Scientist: The target is toxin HicA from Coriobacteriia: MPDIYELIQRMRRQPNHVRFKDADRVARFFFGPPRIHGSHHVFRTPWPGDPRVNIQDRSGFVAPYQIKQLLAAVERRTSDGS

The starting antibody Fv, numbered sequentially along its heavy (H:) and light (L:) chains, is: VH: QVQLQESGPGLVKPSETLSLTCTVSGFSVTDSYLHWVRQAPGKGLEWLGVIYKNGSKYYNTPFTSRLTISVDTSKNQFSLKLSSVTAADTAVYYCAREGRFLEAHWGQGTLVTVSS VL: EIVLTQSPDFQSVTPKEKVTITCRASQSVEFFIHWYQQKPDQSPKLLIKHAKFLDSGIPSRFSGSGSGTDFTLTINSLEAEDAATYYCQQTNPRPHTFGQGTKLEIK

Co-folded model of the target and the binder:
Amino acid sequence: MPDIYELIQRMRRQPNHVRFKDADRVARFFFGPPRIHGSHHVFRTPWPGDPRVNIQDRSGFVAPYQIKQLLAAVERRTSDGS
Amino acid sequence: QVQLQESGPGLVKPSETLSLTCTVSGFSVTDSYLHWVRQAPGKGLEWLGVIYKNGSKYYNTPFTSRLTISVDTSKNQFSLKLSSVTAADTAVYYCAREGRFLEAHWGQGTLVTVSS
Amino acid sequence: EIVLTQSPDFQSVTPKEKVTITCRASQSVEFFIHWYQQKPDQSPKLLIKHAKFLDSGIPSRFSGSGSGTDFTLTINSLEAEDAATYYCQQTNPRPHTFGQGTKLEIK
Repeated sequence: MPDIYELIQRMRRQPNHVRFKDADRVARFFFGPPRIHGSHHVFRTPWPGDPRVNIQDRSGFVAPYQIKQLLAAVERRTSDGS
Repeated sequence: QVQLQESGPGLVKPSETLSLTCTVSGFSVTDSYLHWVRQAPGKGLEWLGVIYKNGSKYYNTPFTSRLTISVDTSKNQFSLKLSSVTAADTAVYYCAREGRFLEAHWGQGTLVTVSS
Repeated sequence: EIVLTQSPDFQSVTPKEKVTITCRASQSVEFFIHWYQQKPDQSPKLLIKHAKFLDSGIPSRFSGSGSGTDFTLTINSLEAEDAATYYCQQTNPRPHTFGQGTKLEIK
């Protein structure tokens, strides 16, 4: 199973081909367990507003715009300790 | 390929201002978080401060009154000024880049000696 | 300010042995611990980021573990080229701080 850093690199290269389980694993590592609303996993961030972290399971994959939001949130989370 | 190189005087007199420049290539100074770190001879690493992509800055507590970090976007450089130096400021000074997802690149370091 | 205390300060080790270096934070830094290797007259080299993820090009004999306050760097089969000083660094919160360093010597 690829580590979180390898998943981040895959998401950066191919944001249109990201499995929900992989996005969820990355988000859980950086932001903890989500609130679950149907097919949506909504993650709490330590900052107000954007970027938000919300991913939807769309037949096993996540839409590219949600992956771009996730990557922006992870970048912010990792660069200065939040 | 990303490279960083420190430059500046190797000898500074006490009470004067230490001034260093980091010249970078392979990235824009506006696309990264930019750090200064120093290491006194035989000692450990000491974080001095950071300038963020948006131009905001954070200096380590002992240096808040003496340290200035700035960016020159036209030359793709960033700089360090440390005022009122003493022998305790003798160290190797490193510039470092923090790219996305903690991508890290360091300069080779430059020794600055504070001596009469 | 977060104090990082490394153990040991110094260790003389035989090649092929397993080496463990610890880093303890004065308060929780979550997973925001990074490990650096520094050889004489060289700049620090990032080994491990976010407690356990190898940086690109780092040999798999290096590994990291821990979260919160207690962290470990492990070298599973020491090679001669691993003689260096090792630093942990925390980046949550500011100011960023380093441990005092652990010097490894061969034999």

All structures and binding outcomes here are computed predictions, not measurements.

In the model, do L: asparagine 92 to arginine and L: histidine 96 to arginine together tighten or loosen the complex?

Colleague: They tighten the modelled complex, making this the current lead. L:Asn92 rests against target Gly81, whereas the longer L:Arg92 reaches Asp80 and hydrogen-bonds to the backbone of Arg77, despite their like charges. Position 96 goes from grazing target Asp80 to having no stable contact. Extra positive charge may suit that acidic residue, but neither mutation can be credited alone.

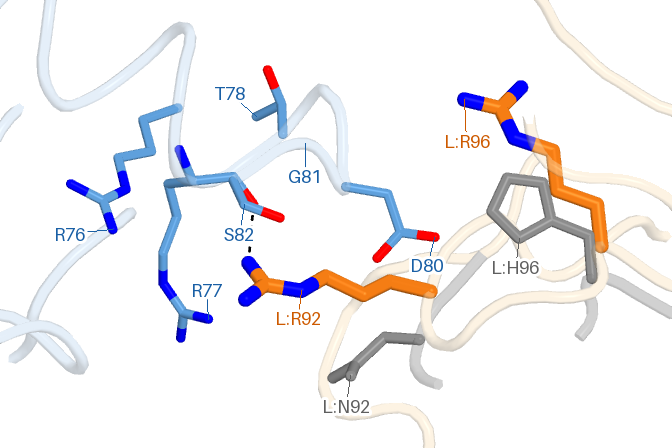
L: asparagine 92 to arginine and L: histidine 96 to arginine near target Arg77, Asp80 and Gly81, with old side chains gray, new ones orange and target residues blue. The close-ups each come from a single predicted structure, whose polar contacts are dashed; the description keeps to bonds found in a majority of the models.

Scientist: Is the L: lysine 49 to valine variant worth synthesizing for tighter binding?

Colleague: Probably not; predicted binding looks unchanged, so lysine stays. Both side chains lie against target Tyr5 from this framework position, which suggests that the contact needs no charge here.

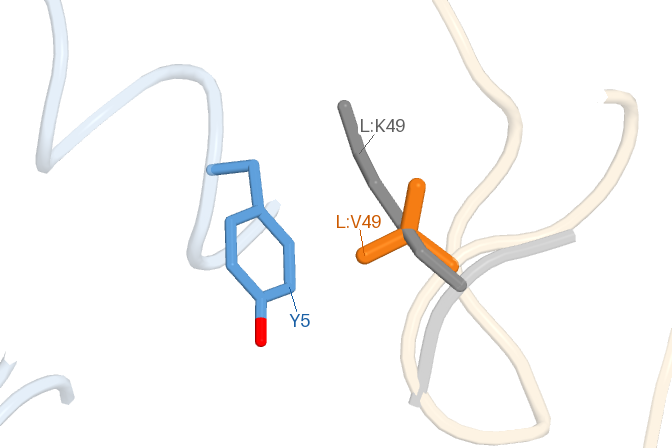
L: lysine 49 to valine beside target Tyr5.

Scientist: Any binding benefit from L: phenylalanine 32 to histidine?

Colleague: None. It's a predicted liability. L:Phe32 presses against target Arg77, while the smaller, more polar histidine only brushes it. Heavy-chain hydrogen bonds to target Glu75 and Ser79 also disappear. A phenyl ring probably offers arginine's long side chain a better surface.

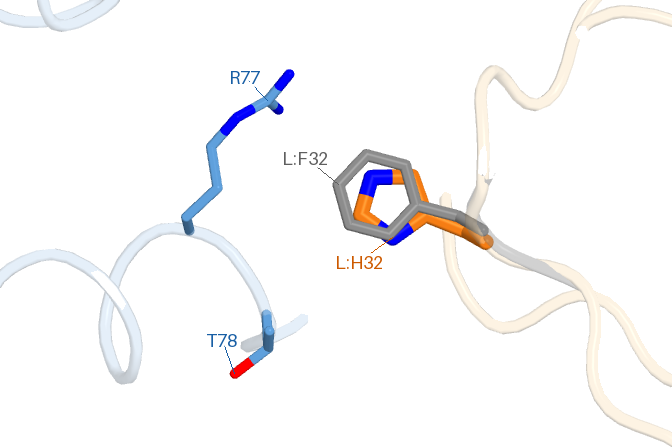
L: phenylalanine 32 to histidine with target Arg77 and Thr78.

Scientist: Is pairing H: tyrosine 52 to serine with H: phenylalanine 101 to glutamine harmful or helpful?

Colleague: Neither; the prediction is roughly neutral, and the current lead stays. Serine drops tyrosine's hydrogen bond to the target's Ser79 backbone. H:Phe101 covers target Ile8, Arg12, Leu71, Val74 and Glu75, while glutamine meets only Gln9 and Arg12. Two salt bridges also go, although the H:Arg100 backbone gains a hydrogen bond to target Arg12. The contacts don't explain why so much loss is tolerated.

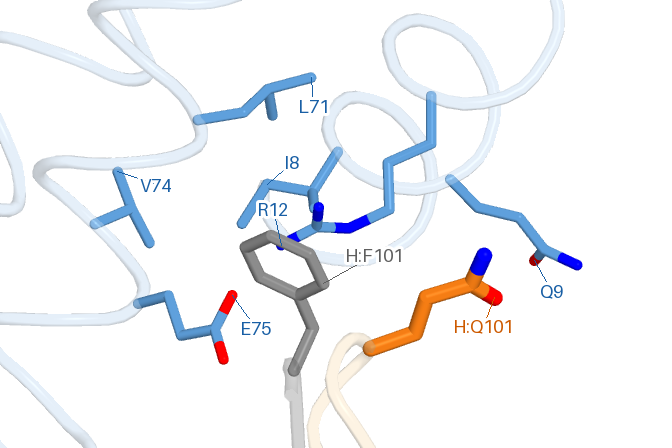
H: phenylalanine 101 to glutamine among target Ile8, Gln9, Arg12, Leu71, Val74 and Glu75.

Scientist: Consider H: tyrosine 58 to alanine with H: arginine 100 to lysine. Does this step raise, lower or preserve binding?

Colleague: It lowers predicted binding. Position 58 has no lasting target contact either way. In CDR-H3, lysine still touches target Glu75 but loses arginine's salt bridge to it, and H:Tyr33 and H:Lys53 lose their bonds to that glutamate too. Arginine's broad guanidinium group may organize this cluster, though the alanine could also contribute to the loss.

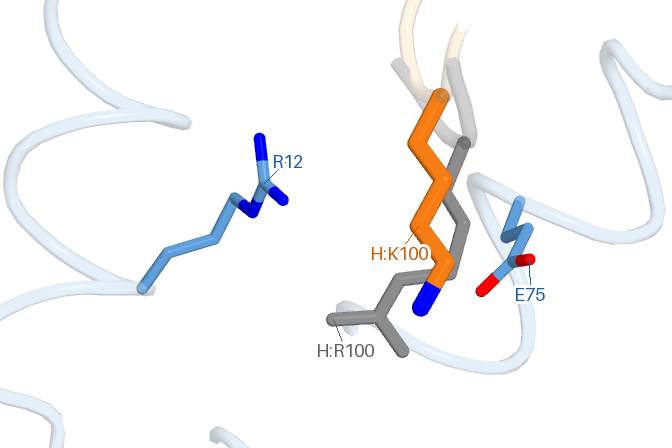
H: arginine 100 to lysine near target Arg12 and Glu75.

Scientist: Might the H: glutamate 103 to leucine variant be expected to bind more poorly?

Colleague: Yes, much poorer binding is expected. H:Glu103 in CDR-H3 forms a salt bridge with target Arg12, which uncharged leucine cannot make. That loss is a plausible cause, but the variant cannot be placed reliably on the target, so its contacts are unknown.

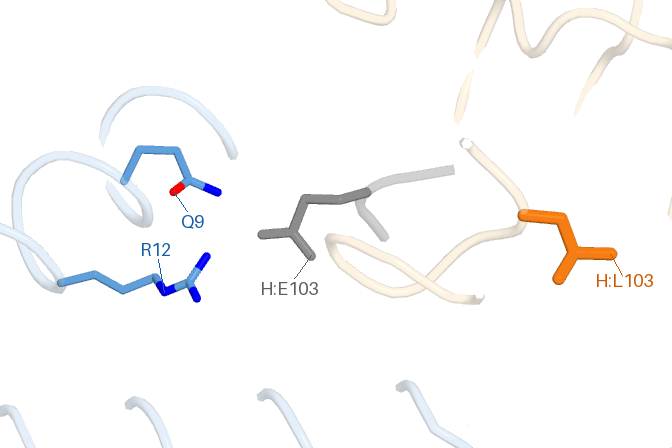
H: glutamate 103 to leucine, overlaid on the earlier pose, with target Gln9 and Arg12.

Scientist: Does L: phenylalanine 53 to valine tighten or loosen the modelled complex?

Colleague: It is predicted to loosen it. From CDR-L2, L:Phe53 spans target Asp3, Ile4, Tyr5 and Phe29, and valine retains only Phe29. Although hydrophobic, valine seems too short to cover this patch.

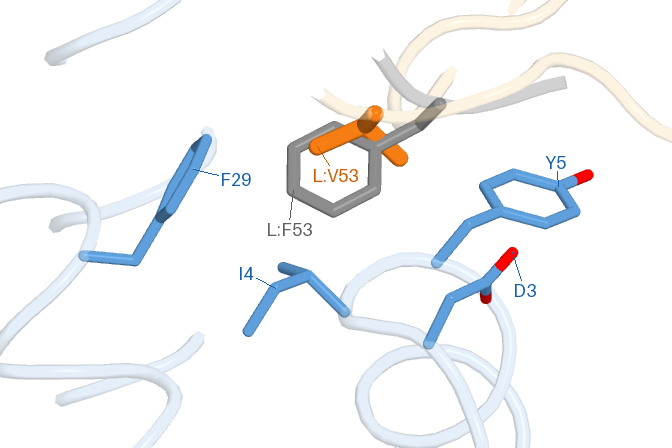
L: phenylalanine 53 to valine with target Asp3, Ile4, Tyr5 and Phe29.

Scientist: Is L: phenylalanine 31 to asparagine worth making if I want tighter binding?

Colleague: Yes, likely worth it. Predicted binding improves, and this becomes the current lead. L:Phe31 in CDR-L1 lies against target Phe29 and Phe30. Asparagine keeps the Phe29 contact and adds a hydrogen bond to its backbone. Elsewhere, H:Glu98 gains a hydrogen bond to target Ser79, while L:Arg92 loses its bond to target Arg77. Removing the bulky ring may let the neighboring loops settle better.

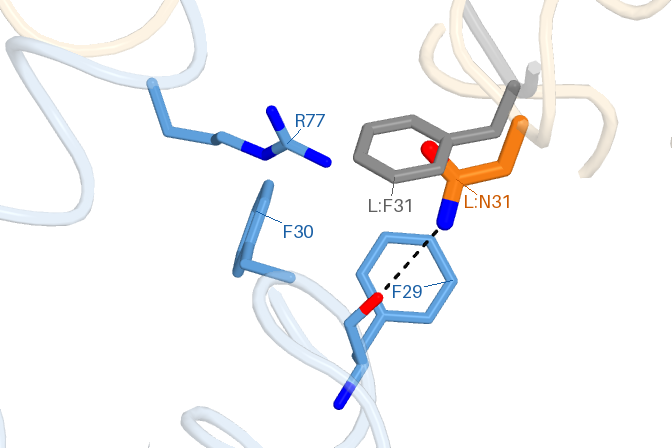
L: phenylalanine 31 to asparagine near target Phe29, Phe30 and Arg77.

Scientist: Any benefit from H: tyrosine 33 to phenylalanine together with H: arginine 100 to lysine?

Colleague: None. The pair is a large predicted liability. Without the hydroxyl, position 33 keeps touching target Ser79 but loses its hydrogen bond and packing with Glu75. Lysine again fails to bridge to that glutamate, and the salt bridge from H:Glu103 to target Arg12 goes as well. Weakening this polar network probably matters, though each mutation's share is unclear.

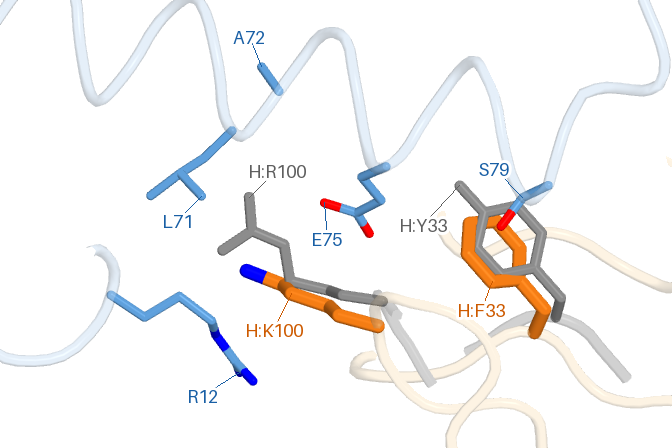
H: tyrosine 33 to phenylalanine and H: arginine 100 to lysine around target Arg12, Glu75 and Ser79.

Scientist: Is H: arginine 100 to leucine plus H: phenylalanine 101 to tyrosine harmful or helpful?

Colleague: Very harmful, by prediction. Leucine touches target Ile8, Arg12 and Glu75 but gives up the salt bridge. Tyrosine keeps only target Val74 from phenylalanine's broad footprint, perhaps because its hydroxyl fits poorly in a largely nonpolar patch. This step cannot separate the two effects.

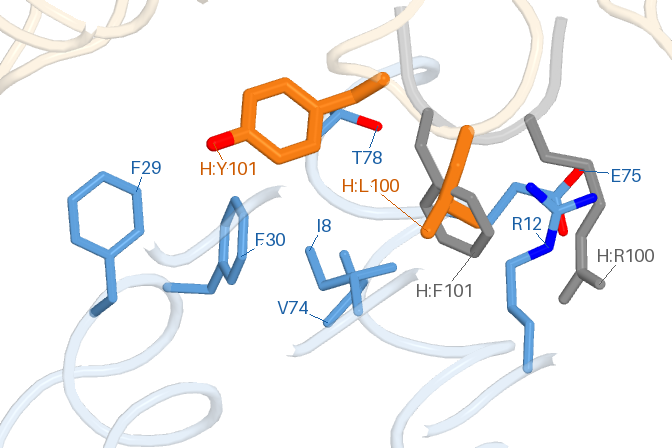
H: arginine 100 to leucine and H: phenylalanine 101 to tyrosine among target Ile8, Arg12, Val74 and Glu75.

Scientist: Consider H: arginine 100 to leucine alone. Does it raise, lower or preserve binding?

Colleague: It sharply lowers predicted binding. Leucine removes a positive charge close to target Arg12 and still touches Glu75, but the salt bridge is gone, and L:Asn31 loses its hold on target Phe29. Pairing with the glutamate apparently outweighs the repulsion. Since leucine alone is so costly, the previous step says little about tyrosine.

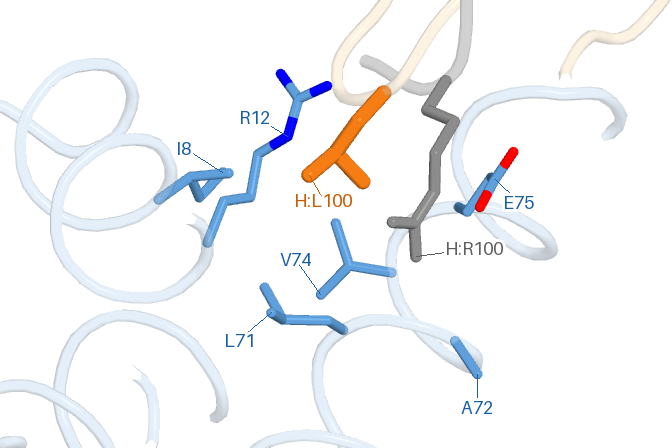
H: arginine 100 to leucine with target Ile8, Arg12 and Glu75.

Scientist: Might H: glutamate 98 to histidine make binding poorer?

Colleague: Yes, poorer binding is expected. H:Glu98 hydrogen-bonds to target Ser79, while histidine only skims Thr78 and Ser79. New hydrogen bonds form nearby, but those from H:Tyr33 to target Glu75 and from H:Tyr52 to target Ser79 vanish. The ring seems to rearrange this polar region unfavorably.

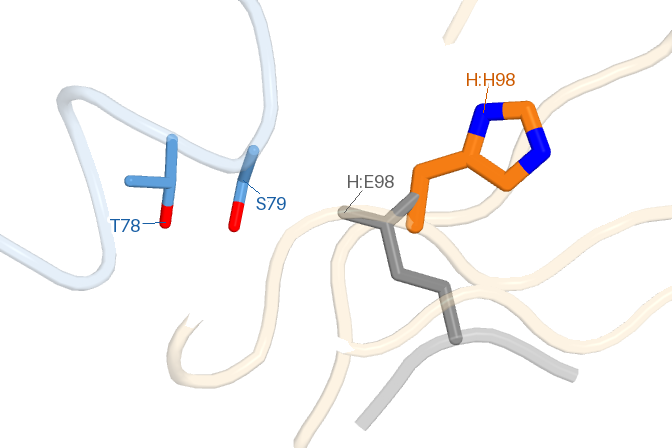
H: glutamate 98 to histidine beside target Thr78 and Ser79.

Scientist: In the model, does L: histidine 50 to asparagine tighten or loosen the complex?

Colleague: It tightens the modelled complex greatly and becomes the current lead. Asparagine preserves histidine's hydrogen bond to target Tyr5 and its packing against Tyr5 and Phe29, but leaves Phe30. L:Phe32 now meets target Phe30 and H:Leu102 meets target Thr78, although H:Glu98 loses its hydrogen bond. The smaller amide may do the same polar job while letting its neighbors pack closer.

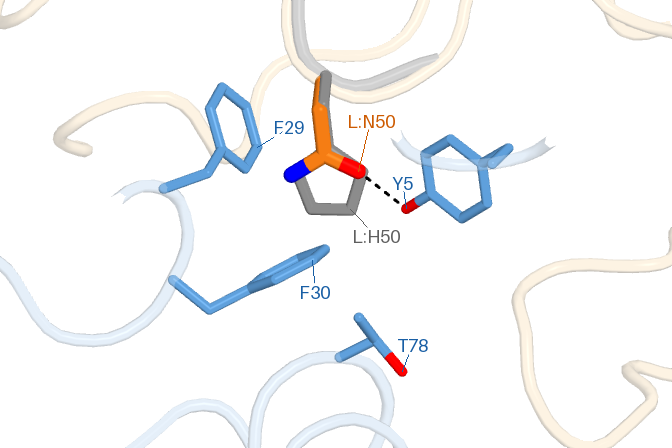
L: histidine 50 to asparagine among target Tyr5, Phe29, Phe30 and Thr78.

Scientist: Is the L: phenylalanine 53 to methionine variant worth synthesizing?

Colleague: No, it is predicted to bind far worse. Methionine reaches the same target residues, Asp3, Ile4, Tyr5 and Phe29, so the contacts alone don't explain the drop. Taken with valine, it suggests that this patch prefers a flat, rigid aromatic ring.

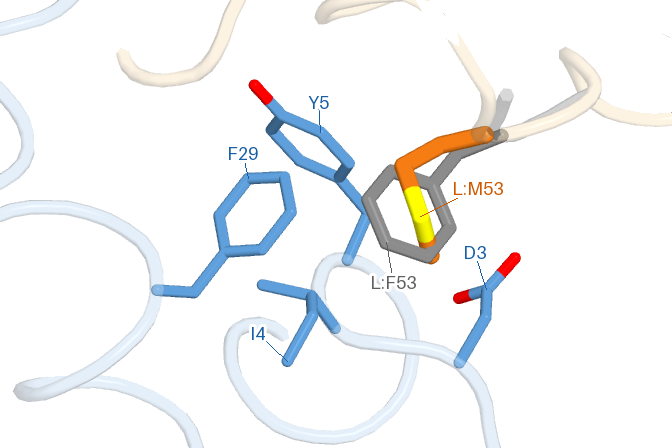
L: phenylalanine 53 to methionine with target Asp3, Ile4, Tyr5 and Phe29.

Scientist: Any binding benefit from L: lysine 49 to isoleucine?

Colleague: None. It's a severe predicted liability. L:Lys49 rests on target Tyr5, and the isoleucine variant yields no trustworthy arrangement of the complex. Valine is neutral in the earlier background, so lost charge alone is a poor explanation. Isoleucine's extra bulk or the newer neighbor L:Asn50 might matter, but the cause is unresolved.

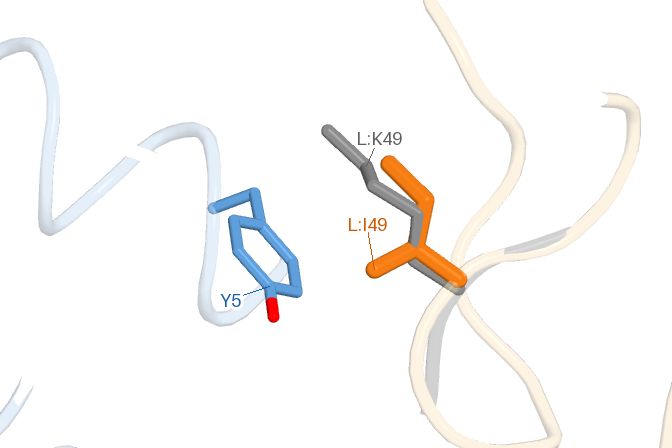
L: lysine 49 to isoleucine, overlaid on the earlier pose, beside target Tyr5.

Scientist: Is L: asparagine 31 to methionine harmful or helpful?

Colleague: Neither; it is predicted to be roughly neutral, so asparagine stays. Methionine gives up the hydrogen bond to target Phe29 and lies against both Phe29 and Phe30. That bond therefore looks dispensable, consistent with the earlier gain coming from removal of the ring.

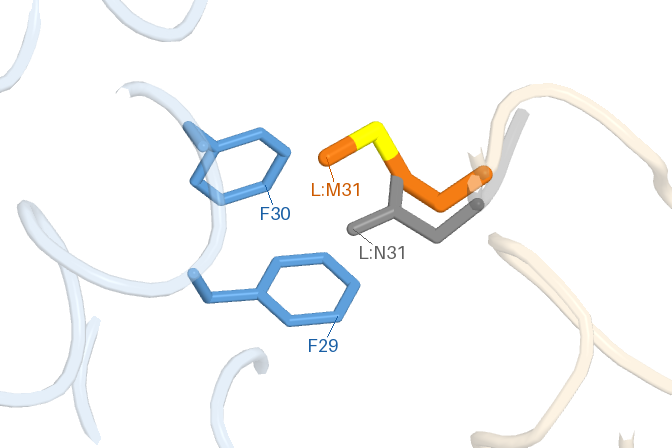
L: asparagine 31 to methionine near target Phe29 and Phe30.

Scientist: Which design ranks best overall?

Colleague: The current lead, carrying L:Asn31, L:Asn50, L:Arg92 and L:Arg96, is predicted to bind far better than the start, with a confidently modelled interface. Its sequence is: VH: QVQLQESGPGLVKPSETLSLTCTVSGFSVTDSYLHWVRQAPGKGLEWLGVIYKNGSKYYNTPFTSRLTISVDTSKNQFSLKLSSVTAADTAVYYCAREGRFLEAHWGQGTLVTVSS VL: EIVLTQSPDFQSVTPKEKVTITCRASQSVENFIHWYQQKPDQSPKLLIKNAKFLDSGIPSRFSGSGSGTDFTLTINSLEAEDAATYYCQQTRPRPRTFGQGTKLEIK

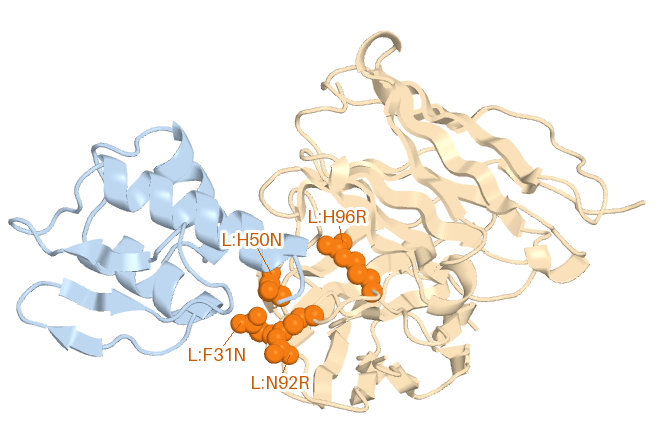
The whole final complex, with the target pale blue, the binder pale orange and side chains that differ from the start as orange spheres.

Scientist: What does this target want from a binder?

Colleague: The predictions favor complementary charges at target Glu75 and Arg12. That means H:Arg100 for the glutamate, supported by H:Tyr33 and H:Lys53, and H:Glu103 for the arginine. Around target Tyr5, Phe29 and Phe30, they favor aromatic rings at L:Phe53 and L:Phe32, a compact amide at L:Asn50, and asparagine or methionine at L: position 31. Near target Ser79 to Gly81, they favor L:Arg92 and L:Arg96, assessed only as a pair. H:Phe101 covers a broad patch, yet can be replaced along with H:Tyr52 at little predicted cost.

They argue against leucine at H: positions 100 and 103, and probably lysine at 100, seen only in double mutations. They also disfavor histidine in place of H:Glu98 or L:Phe32, valine or methionine in place of L:Phe53, and isoleucine in place of L:Lys49.